User: What is the starting design, and how does it sit on its target?

The target, a Corynebacterium winged helix-turn-helix transcriptional regulator: MPHSTPTTAELAARLTALEERVSELEHGATTEKTIDAAAAGTVHFSGEVALPMGEVKYQWVRPVDLLIETAWEDSFSRISALAHPLRAQILRHLLRQAASVAELVSAEVVSSAGTAYHHISALETAGWVVKQRGVYSIPPARIVPLLCLIACGENH

The 85-residue starting minibinder: MEIDELKFDDDFPDEAFLDLAKLAKSFLAQLGKLKDYDAKATATAERKDGNTYIGTMNIHFKRKSDGKEYPMSDRLEITLNPPPD

Backbone model:
Amino acid sequence: MPHSTPTTAELAARLTALEERVSELEHGATTEKTIDAAAAGTVHFSGEVALPMGEVKYQWVRPVDLLIETAWEDSFSRISALAHPLRAQILRHLLRQAASVAELVSAEVVSSAGTAYHHISALETAGWVVKQRGVYSIPPARIVPLLCLIACGENH
Amino acid sequence: MEIDELKFDDDFPDEAFLDLAKLAKSFLAQLGKLKDYDAKATATAERKDGNTYIGTMNIHFKRKSDGKEYPMSDRLEITLNPPPD
């Protein structure tokens, strides 16, 4: 006695789901083989950050071979924009609260608007802050990378 | 570099997508040797609930010289607090 027969629609749905699972397994297995065959390994980082302005969870994975091939000059240019005490203070404030230049001066994060504009423009050019309607904030996709860079500066 | 496939939830807000797209675009721009690779990208974006949005990006590079494949991925989940009145 055969079991009750699924409808044609039920069978088609099951076949579609199975094809997707098989495709994922084949893709994953090919990916894994390719990584192993070519591999100098992978780098990943992740973070879960809760801030007054919102929450960000981020995972980032890259093969080492591709990281070695990137234009490091561009990466160093963006990282070097962080290497200033006033810019660090601005970013620390923006992690807690988006702010205008006037608000950064009023909160005594910087001494003057001219100084604030100079440093925050450098951060904006390097992609560490964005401006919307006169208010600056750290893009959500940059929060975990920023904190990872701070952590990488720990003394050995 | 060619992007072959993009999948988005209709309700995905432009701001969260722009952040994910900027992340992917920055890495691809820094790679410098994209002419030596074929690339296929899949990106998805969806609203989980309330103000929580999830974006994923998966890119497969295939090196033209030997056919070896290099996968990469990003996953970003953002919960946006409502702006003050």
């Amino acid at each position: 006695m055969p079991h009750s027969t699924p409808t044609t629609a039920e069978l088609a749905a099951r076949l579609t789901a199975l094809e997707e699972r098989v495709s994922e397994l084949e893709h994953g297995a090919t990916t894994e083989k390719t990584i192993d065959a070519a591999a100098a390994g992978t780098v990943h980082f992740s973070g879960e950050v809760a801030l007054p302005m919102g929450e960000v969870k981020y995972q980032w994975v890259r093969p080492v071979d591709l990281l070695i091939e990137t234009a490091w000059e561009d990466s160093f240019s963006r990282i070097s924009a962080l290497a200033h005490p006033l810019r660090a203070q601005i970013l620390r404030h923006l992690l807690r609260q988006a702010a205008s230049v006037a608000e950064l001066v009023s909160a005594e994060v910087v001494s003057s608007a001219g100084t604030a504009y100079h440093h925050i423009s450098a951060l904006e050019t390097a992609g560490w802050v964005v401006k919307q309607r006169g208010v600056y904030s750290i893009p959500p996709a940059r929060i975990v990378p920023l904190l990872c860079l701070i952590a990488c500066g720990e003394n050995h | 570099m060619e992007i072959d496939e993009l999948k988005f939830d209709d309700d995905f807000p432009d701001e969260a997508f722009l952040d994910l797209a900027k992340l992917a675009k920055s890495f691809l721009a820094q790679l410098g040797k994209l002419k030596d690779y074929d690339a296929k990208a899949t990106a998805t974006a969806e609203r989980k609930d309330g103000n929580t949005y999830i974006g994923t990006m998966n890119i497969h590079f295939k090196r033209k010289s030997d056919g070896k494949e290099y996968p990469m991925s990003d996953r970003l989940e953002i919960t946006l607090n409502p702006p003050p009145d």

Advisor: Its fourth strand pairs backbone to backbone with the target strand from Glu55 to Val61. Its first helix rests against target Tyr58, Arg62, Leu66 and Pro140. All structures here, and the binding outcomes drawn from them, are computed rather than measured. Each round makes swaps in the template, the best binder so far.

User: What's the binding outcome of Q30T, K68R, S73A and R75K?

Advisor: A predicted reduction. The pose shifts, and binder positions 30 and 73 lose their hydrogen bonds, including the strand pairing with target Val61. Binder Lys75 keeps its backbone bond to target Gln59.

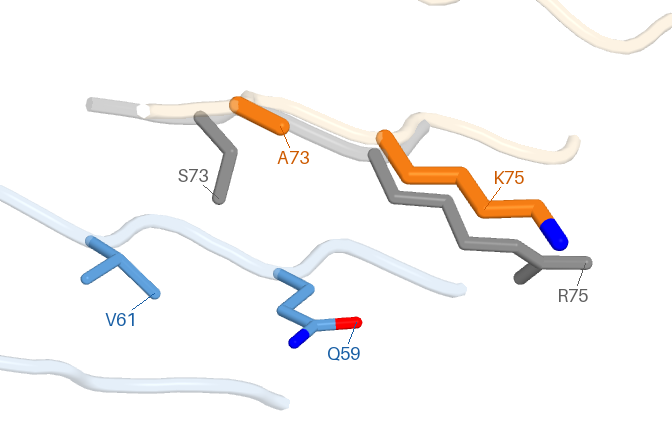
S73A and R75K beside target Gln59 and Val61, with old side chains gray, new ones orange and target residues blue. Dashes in these pictures mark polar contacts in a single prediction; only those that persist from model to model count as bonds in the text.

User: Is the variant with L23F, P71D, R75Q and L76F worse at binding than the template?

Advisor: No, they're predicted to be comparable, so the template stays. Binder Gln75 adds a hydrogen bond to target Gln59, while binder Phe23 loses target Tyr58 and binder Phe76 loses target Ala141. Gains and losses may cancel.

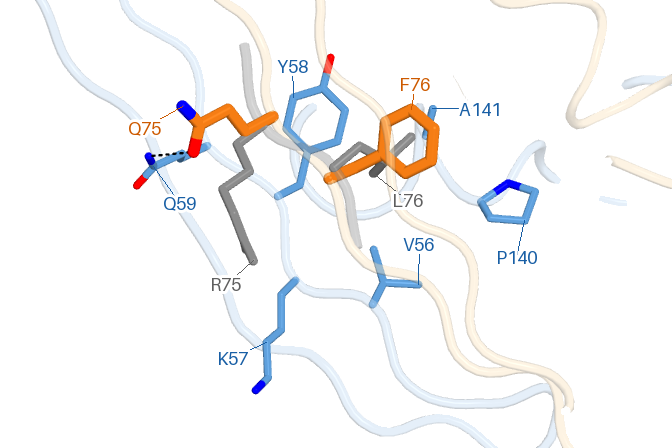
L76F and R75Q near target Tyr58, Gln59 and Ala141.

User: Should I prioritize D19Y, Q30E and D74Q?

Advisor: No, predicted binding falls. Binder Glu30 loses glutamine's hydrogen bonds, and binder Gln74 trades a salt bridge with target Arg62 for a hydrogen bond. Binder Tyr19's new bond to target Ala141 apparently cannot compensate.

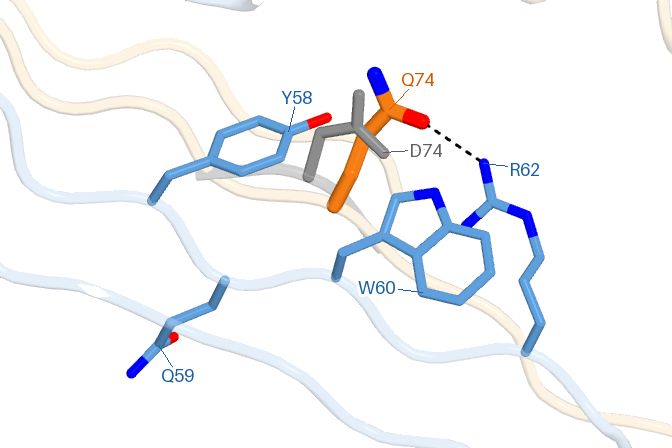
D74Q near target Tyr58, Trp60 and Arg62, with the old binder laid onto the new pose.

User: Could H60G, R75L and T79Q weaken the interaction?

Advisor: Yes, the prediction is much weaker, with no reliable placement of the binder. All three lie in binder strands. Glycine favors strands poorly and might loosen the sheet, but there are no contacts to confirm that.

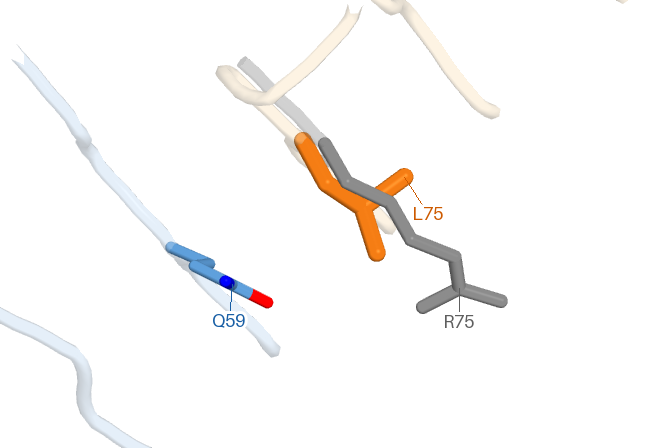
R75L beside target Gln59.

User: What is the expected affinity change for L23V, S73L and E77R?

Advisor: A predicted decrease. Strand pairing survives at binder positions 73 and 77, but the smaller Val23 no longer reaches target Tyr58. As the pose moves, binder Phe27 and Met72 both leave target Arg62.

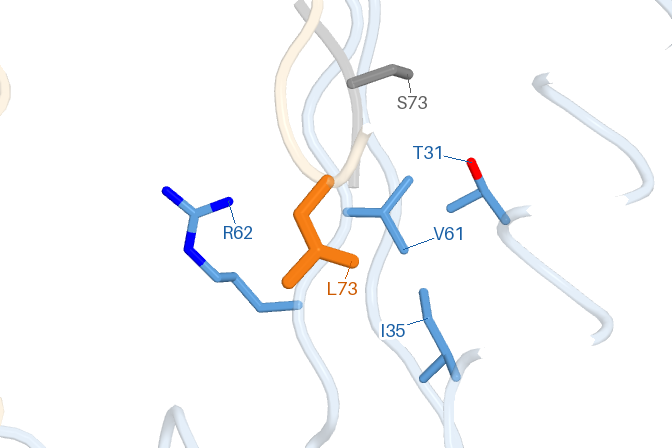
S73L near target Val61 and Arg62.

User: Are L23F, F61Y, E69Y and I78L a help, a hindrance or neither?

Advisor: A hindrance, in the model. Binder Tyr61 loses target Leu66, and binder Leu78 moves from target Pro140 to Met53. Binder Tyr69 finds target Lys33, perhaps a poor exchange for those nonpolar contacts.

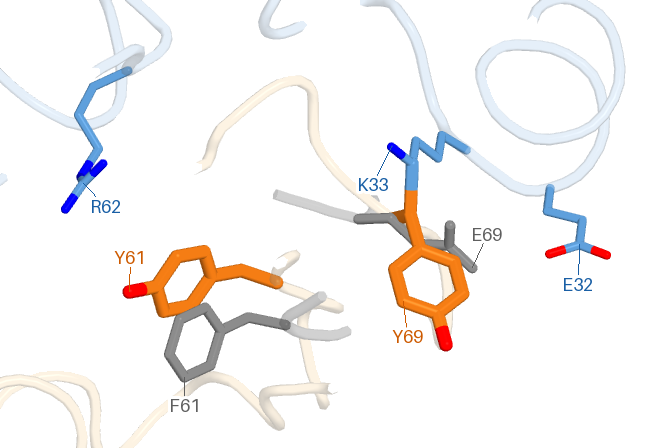
E69Y and F61Y near target Lys33 and Arg62, with the old binder laid onto the new pose.

User: What happens to binding with Q30E, Y70W and I78K?

Advisor: A large predicted reduction, and no dependable pose. Lysine puts a charge where isoleucine lay against nonpolar target Pro140, and tryptophan adds bulk by target Pro63. Either could plausibly hurt.

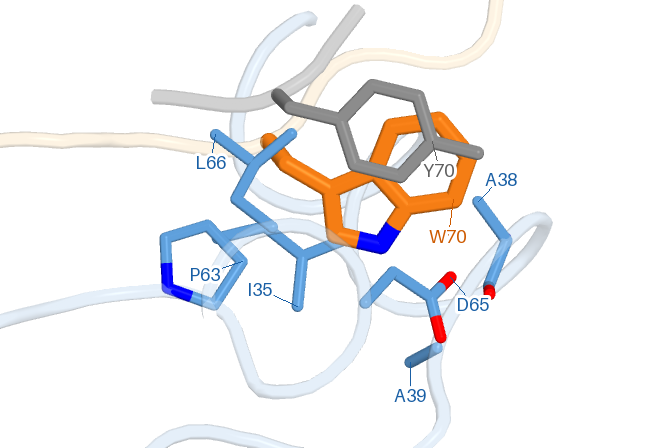
Y70W near target Pro63 and Asp65, with the variant laid onto the earlier design's pose.

User: Does the variant with D19S, F61M, D74L and R75F bind worse?

Advisor: No, it is predicted to be comparable and isn't adopted. Binder Leu74 gives up the salt bridge to target Arg62 but lies against target Tyr58 and Trp60, suggesting that nonpolar contact can substitute. Binder Phe75 keeps the strand pairing, which uses only its backbone.

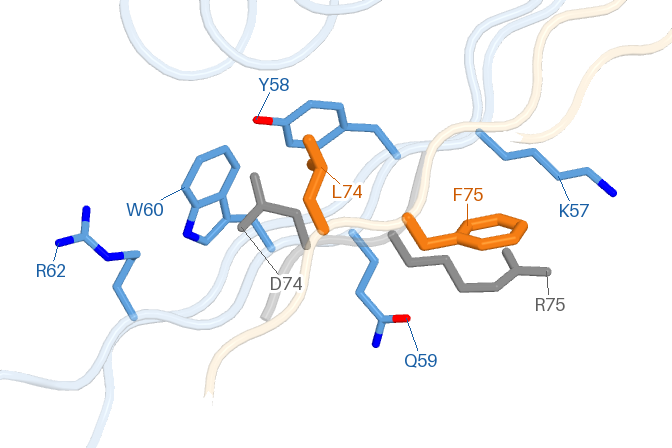
D74L and R75F near target Tyr58, Gln59 and Trp60.

User: Should I put L23S, F61Y and L80Y high on my list?

Advisor: Yes, predicted binding rises, and this becomes the template. Binder Tyr80 covers target Met53, which leucine only grazed, and aromatic rings suit methionine. Binder Tyr61 holds target Leu66 this time, and binder Met72 gains target Pro63 and Leu66. These may outweigh binder Ser23's lost contact with target Tyr58.

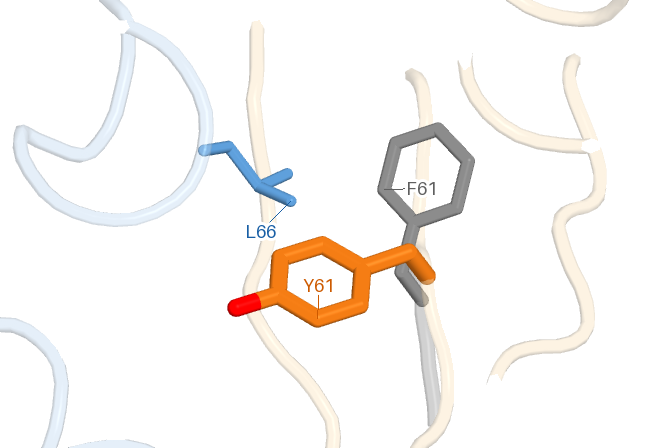
F61Y beside target Leu66.

User: Could F12I, G50P and I78V weaken binding?

Advisor: Unlikely; it is predicted to stay similar, so the template stands. The first two swaps sit in binder loops without steady target contact, and binder Val78 still meets target Pro140.

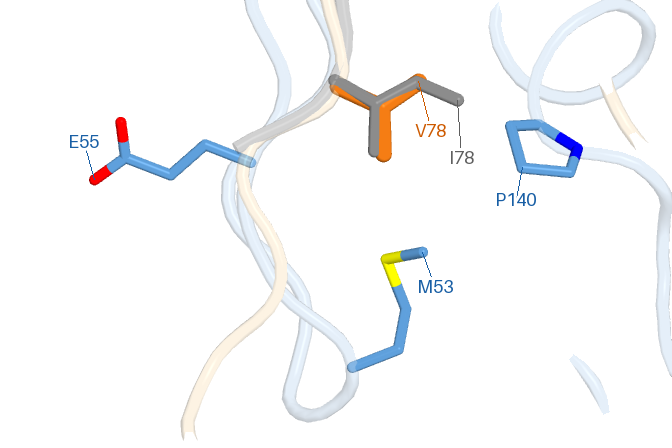
I78V near target Met53 and Pro140.

User: What affinity change is expected from D19A, L31I, D74M and N81L?

Advisor: A large predicted decrease. Binder Leu81 loses asparagine's hydrogen bonds to the backbone of target Pro52 and Met53, possibly freeing the end of the paired strand. Binder Ile31 also loses target Leu66, and binder Met74 cannot form the salt bridge.

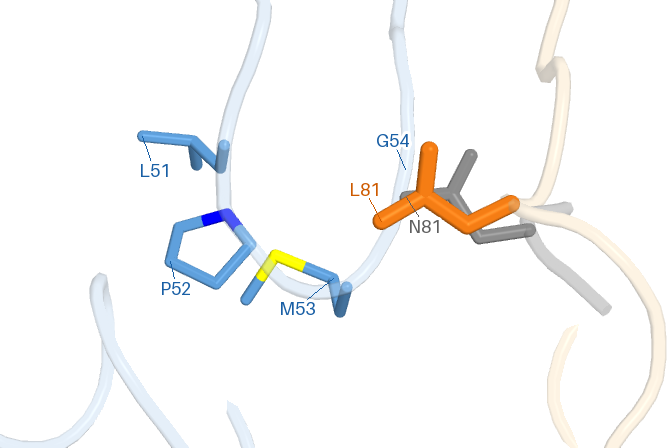
N81L near target Pro52, Met53 and Gly54.

User: What's your verdict on F27Q, Q30E, E69K and M72Q?

Advisor: A predicted hindrance. Binder Gln27 and Gln72 lose most of their predecessors' packing around target Arg62. Binder Glu30 also sits near target Asp74, where like charges would repel.

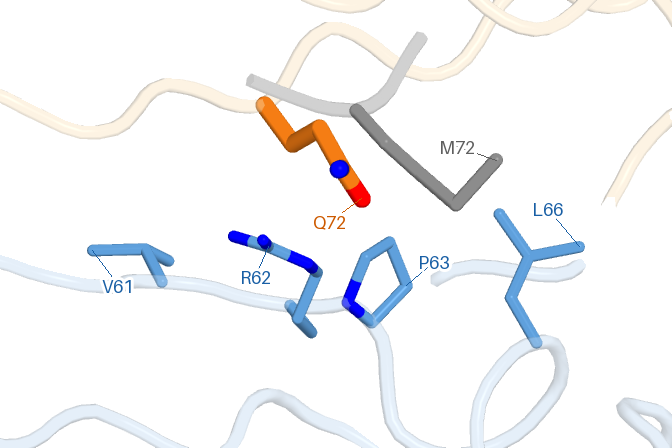
M72Q near target Arg62, Pro63 and Leu66.

User: How does binding fare with F27P, K68R, Y70W and Y80Q?

Advisor: It drops in the prediction, although binder Arg68 gains a salt bridge with target Asp36. Removing the rings at binder positions 27 and 80 leaves only glancing contact with target Arg62 and Met53. Proline may also disturb the helix.

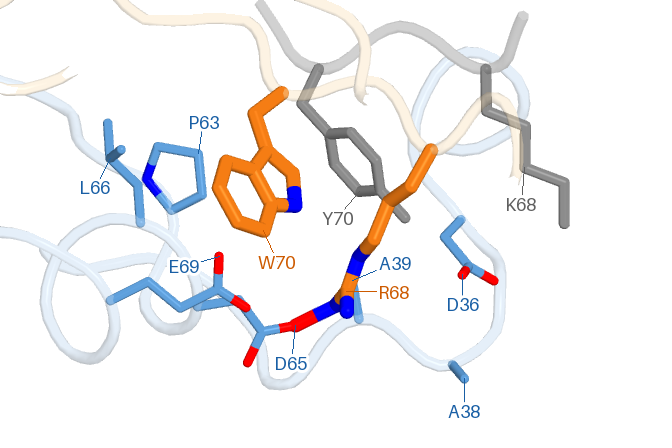
Y70W and K68R near target Asp36, Pro63 and Leu66.

User: Is the variant with E69A, D74E, I78A and N81L worse than the template?

Advisor: Yes, far worse by prediction. Binder Glu74 actually adds contacts with target Tyr58 and Trp60, and binder Ala78 still reaches target Pro140. Binder Leu81 again lacks the bond to target Pro52, making it a suspect, though the contacts don't fully explain so large a drop.

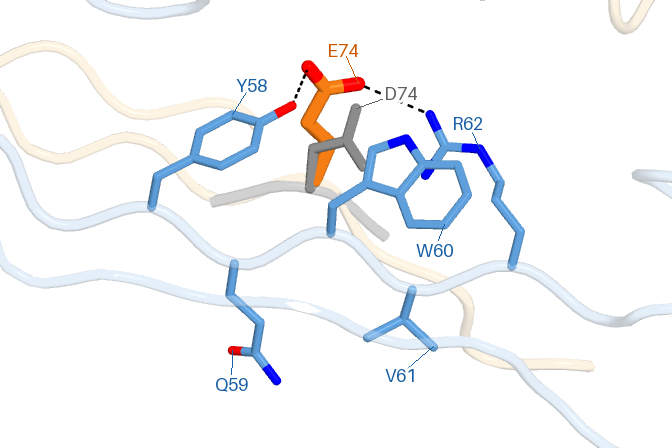
D74E near target Tyr58, Trp60 and Arg62.

User: Should I prioritize L20F, L31M, M72Q and D74Q?

Advisor: Yes, predicted binding rises, making this the template. Binder Gln72 hydrogen-bonds to target Arg62. Binder Gln74 loses the salt bridge but bonds to target Tyr58 and lies against Trp60, which binder Phe27 now also reaches. Binder Phe20 and Met31 make only light contact. Both glutamines appeared in losing rounds, so their value seems to depend on their neighbors and the pose.

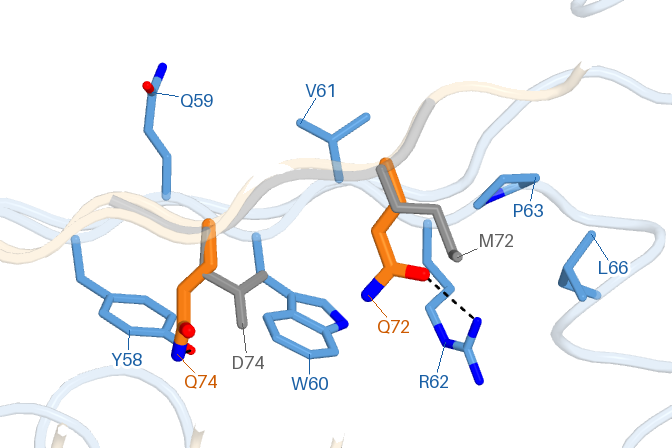
M72Q and D74Q near target Tyr58, Trp60 and Arg62.

User: Could D19Q, K48L, P71Y and I78V weaken the interaction?

Advisor: Unlikely; they are predicted to strengthen it, and all carry into the template. The longer binder Gln19 reaches target Val130 as well as Pro139, the clearest gain. Binder Val78 keeps target Pro140 but loses Met53 and Val56, while the other two swaps add no firm contact.

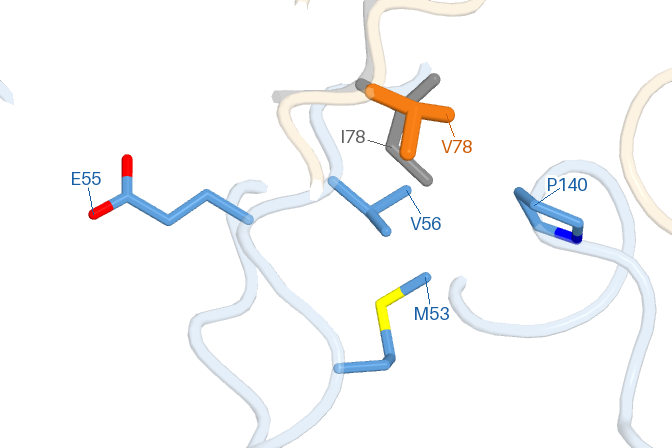
I78V near target Met53, Val56 and Pro140.

User: What is the expected affinity change for A16M, K68H, E69I and Q72I?

Advisor: A large predicted decrease. Binder Ile72 adds packing on target Leu66 but cannot hydrogen-bond to target Arg62. Binder Phe27 and Met57 lose target Trp60, and binder Arg63 loses its salt bridge with target Asp65. That wider loosening may matter more than any one swap.

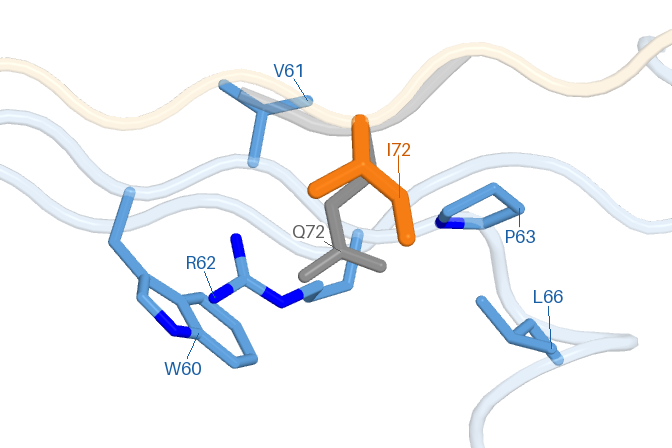
Q72I near target Trp60, Arg62 and Leu66.

User: Which design comes out best overall?

Advisor: The template from round 16, which combines the swaps of rounds 9, 15 and 16. It is predicted to bind far better than the start, with a confidently modelled interface.

Its sequence: MEIDELKFDDDFPDEAFLQFAKSAKSFLAQMGKLKDYDAKATATAERLDGNTYIGTMNIHYKRKSDGKEYYQSQRLEVTYNPPPD

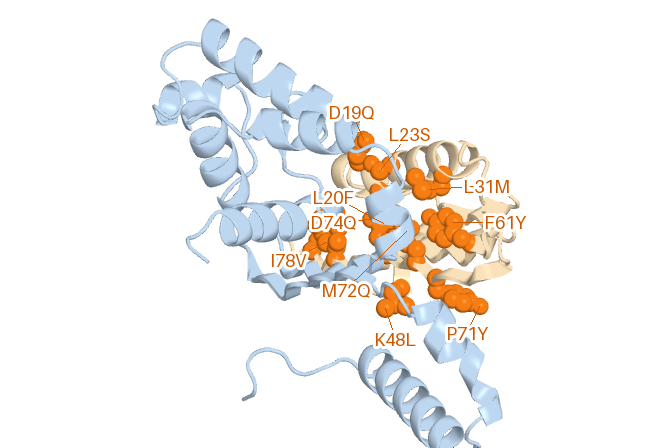
The whole final complex, with the target pale blue, the binder pale orange and side chains that differ from the start as orange spheres.

User: What does this target want from a binder?

Advisor: The predictions favor a strand paired with the target through the backbone at binder positions 73, 75, 77 and 79, ending in Asn81 bonded to target Pro52 and Met53. They favor aromatic rings at binder positions 27, 61, 70 and 80, covering target Trp60, Arg62, Pro63, Leu66 and Met53. Nonpolar binder residues at 76 and 78 suit target Pro140. In the final setting, glutamines at binder positions 72 and 74 combine packing with hydrogen bonds to target Arg62 and Tyr58, and one at 19 reaches target Val130.

On the binder, they argue against replacing Phe27 or Asn81, and against glutamate at 30, tryptophan at 70 or lysine at 78. Every swap came with others, so these preferences remain inferences.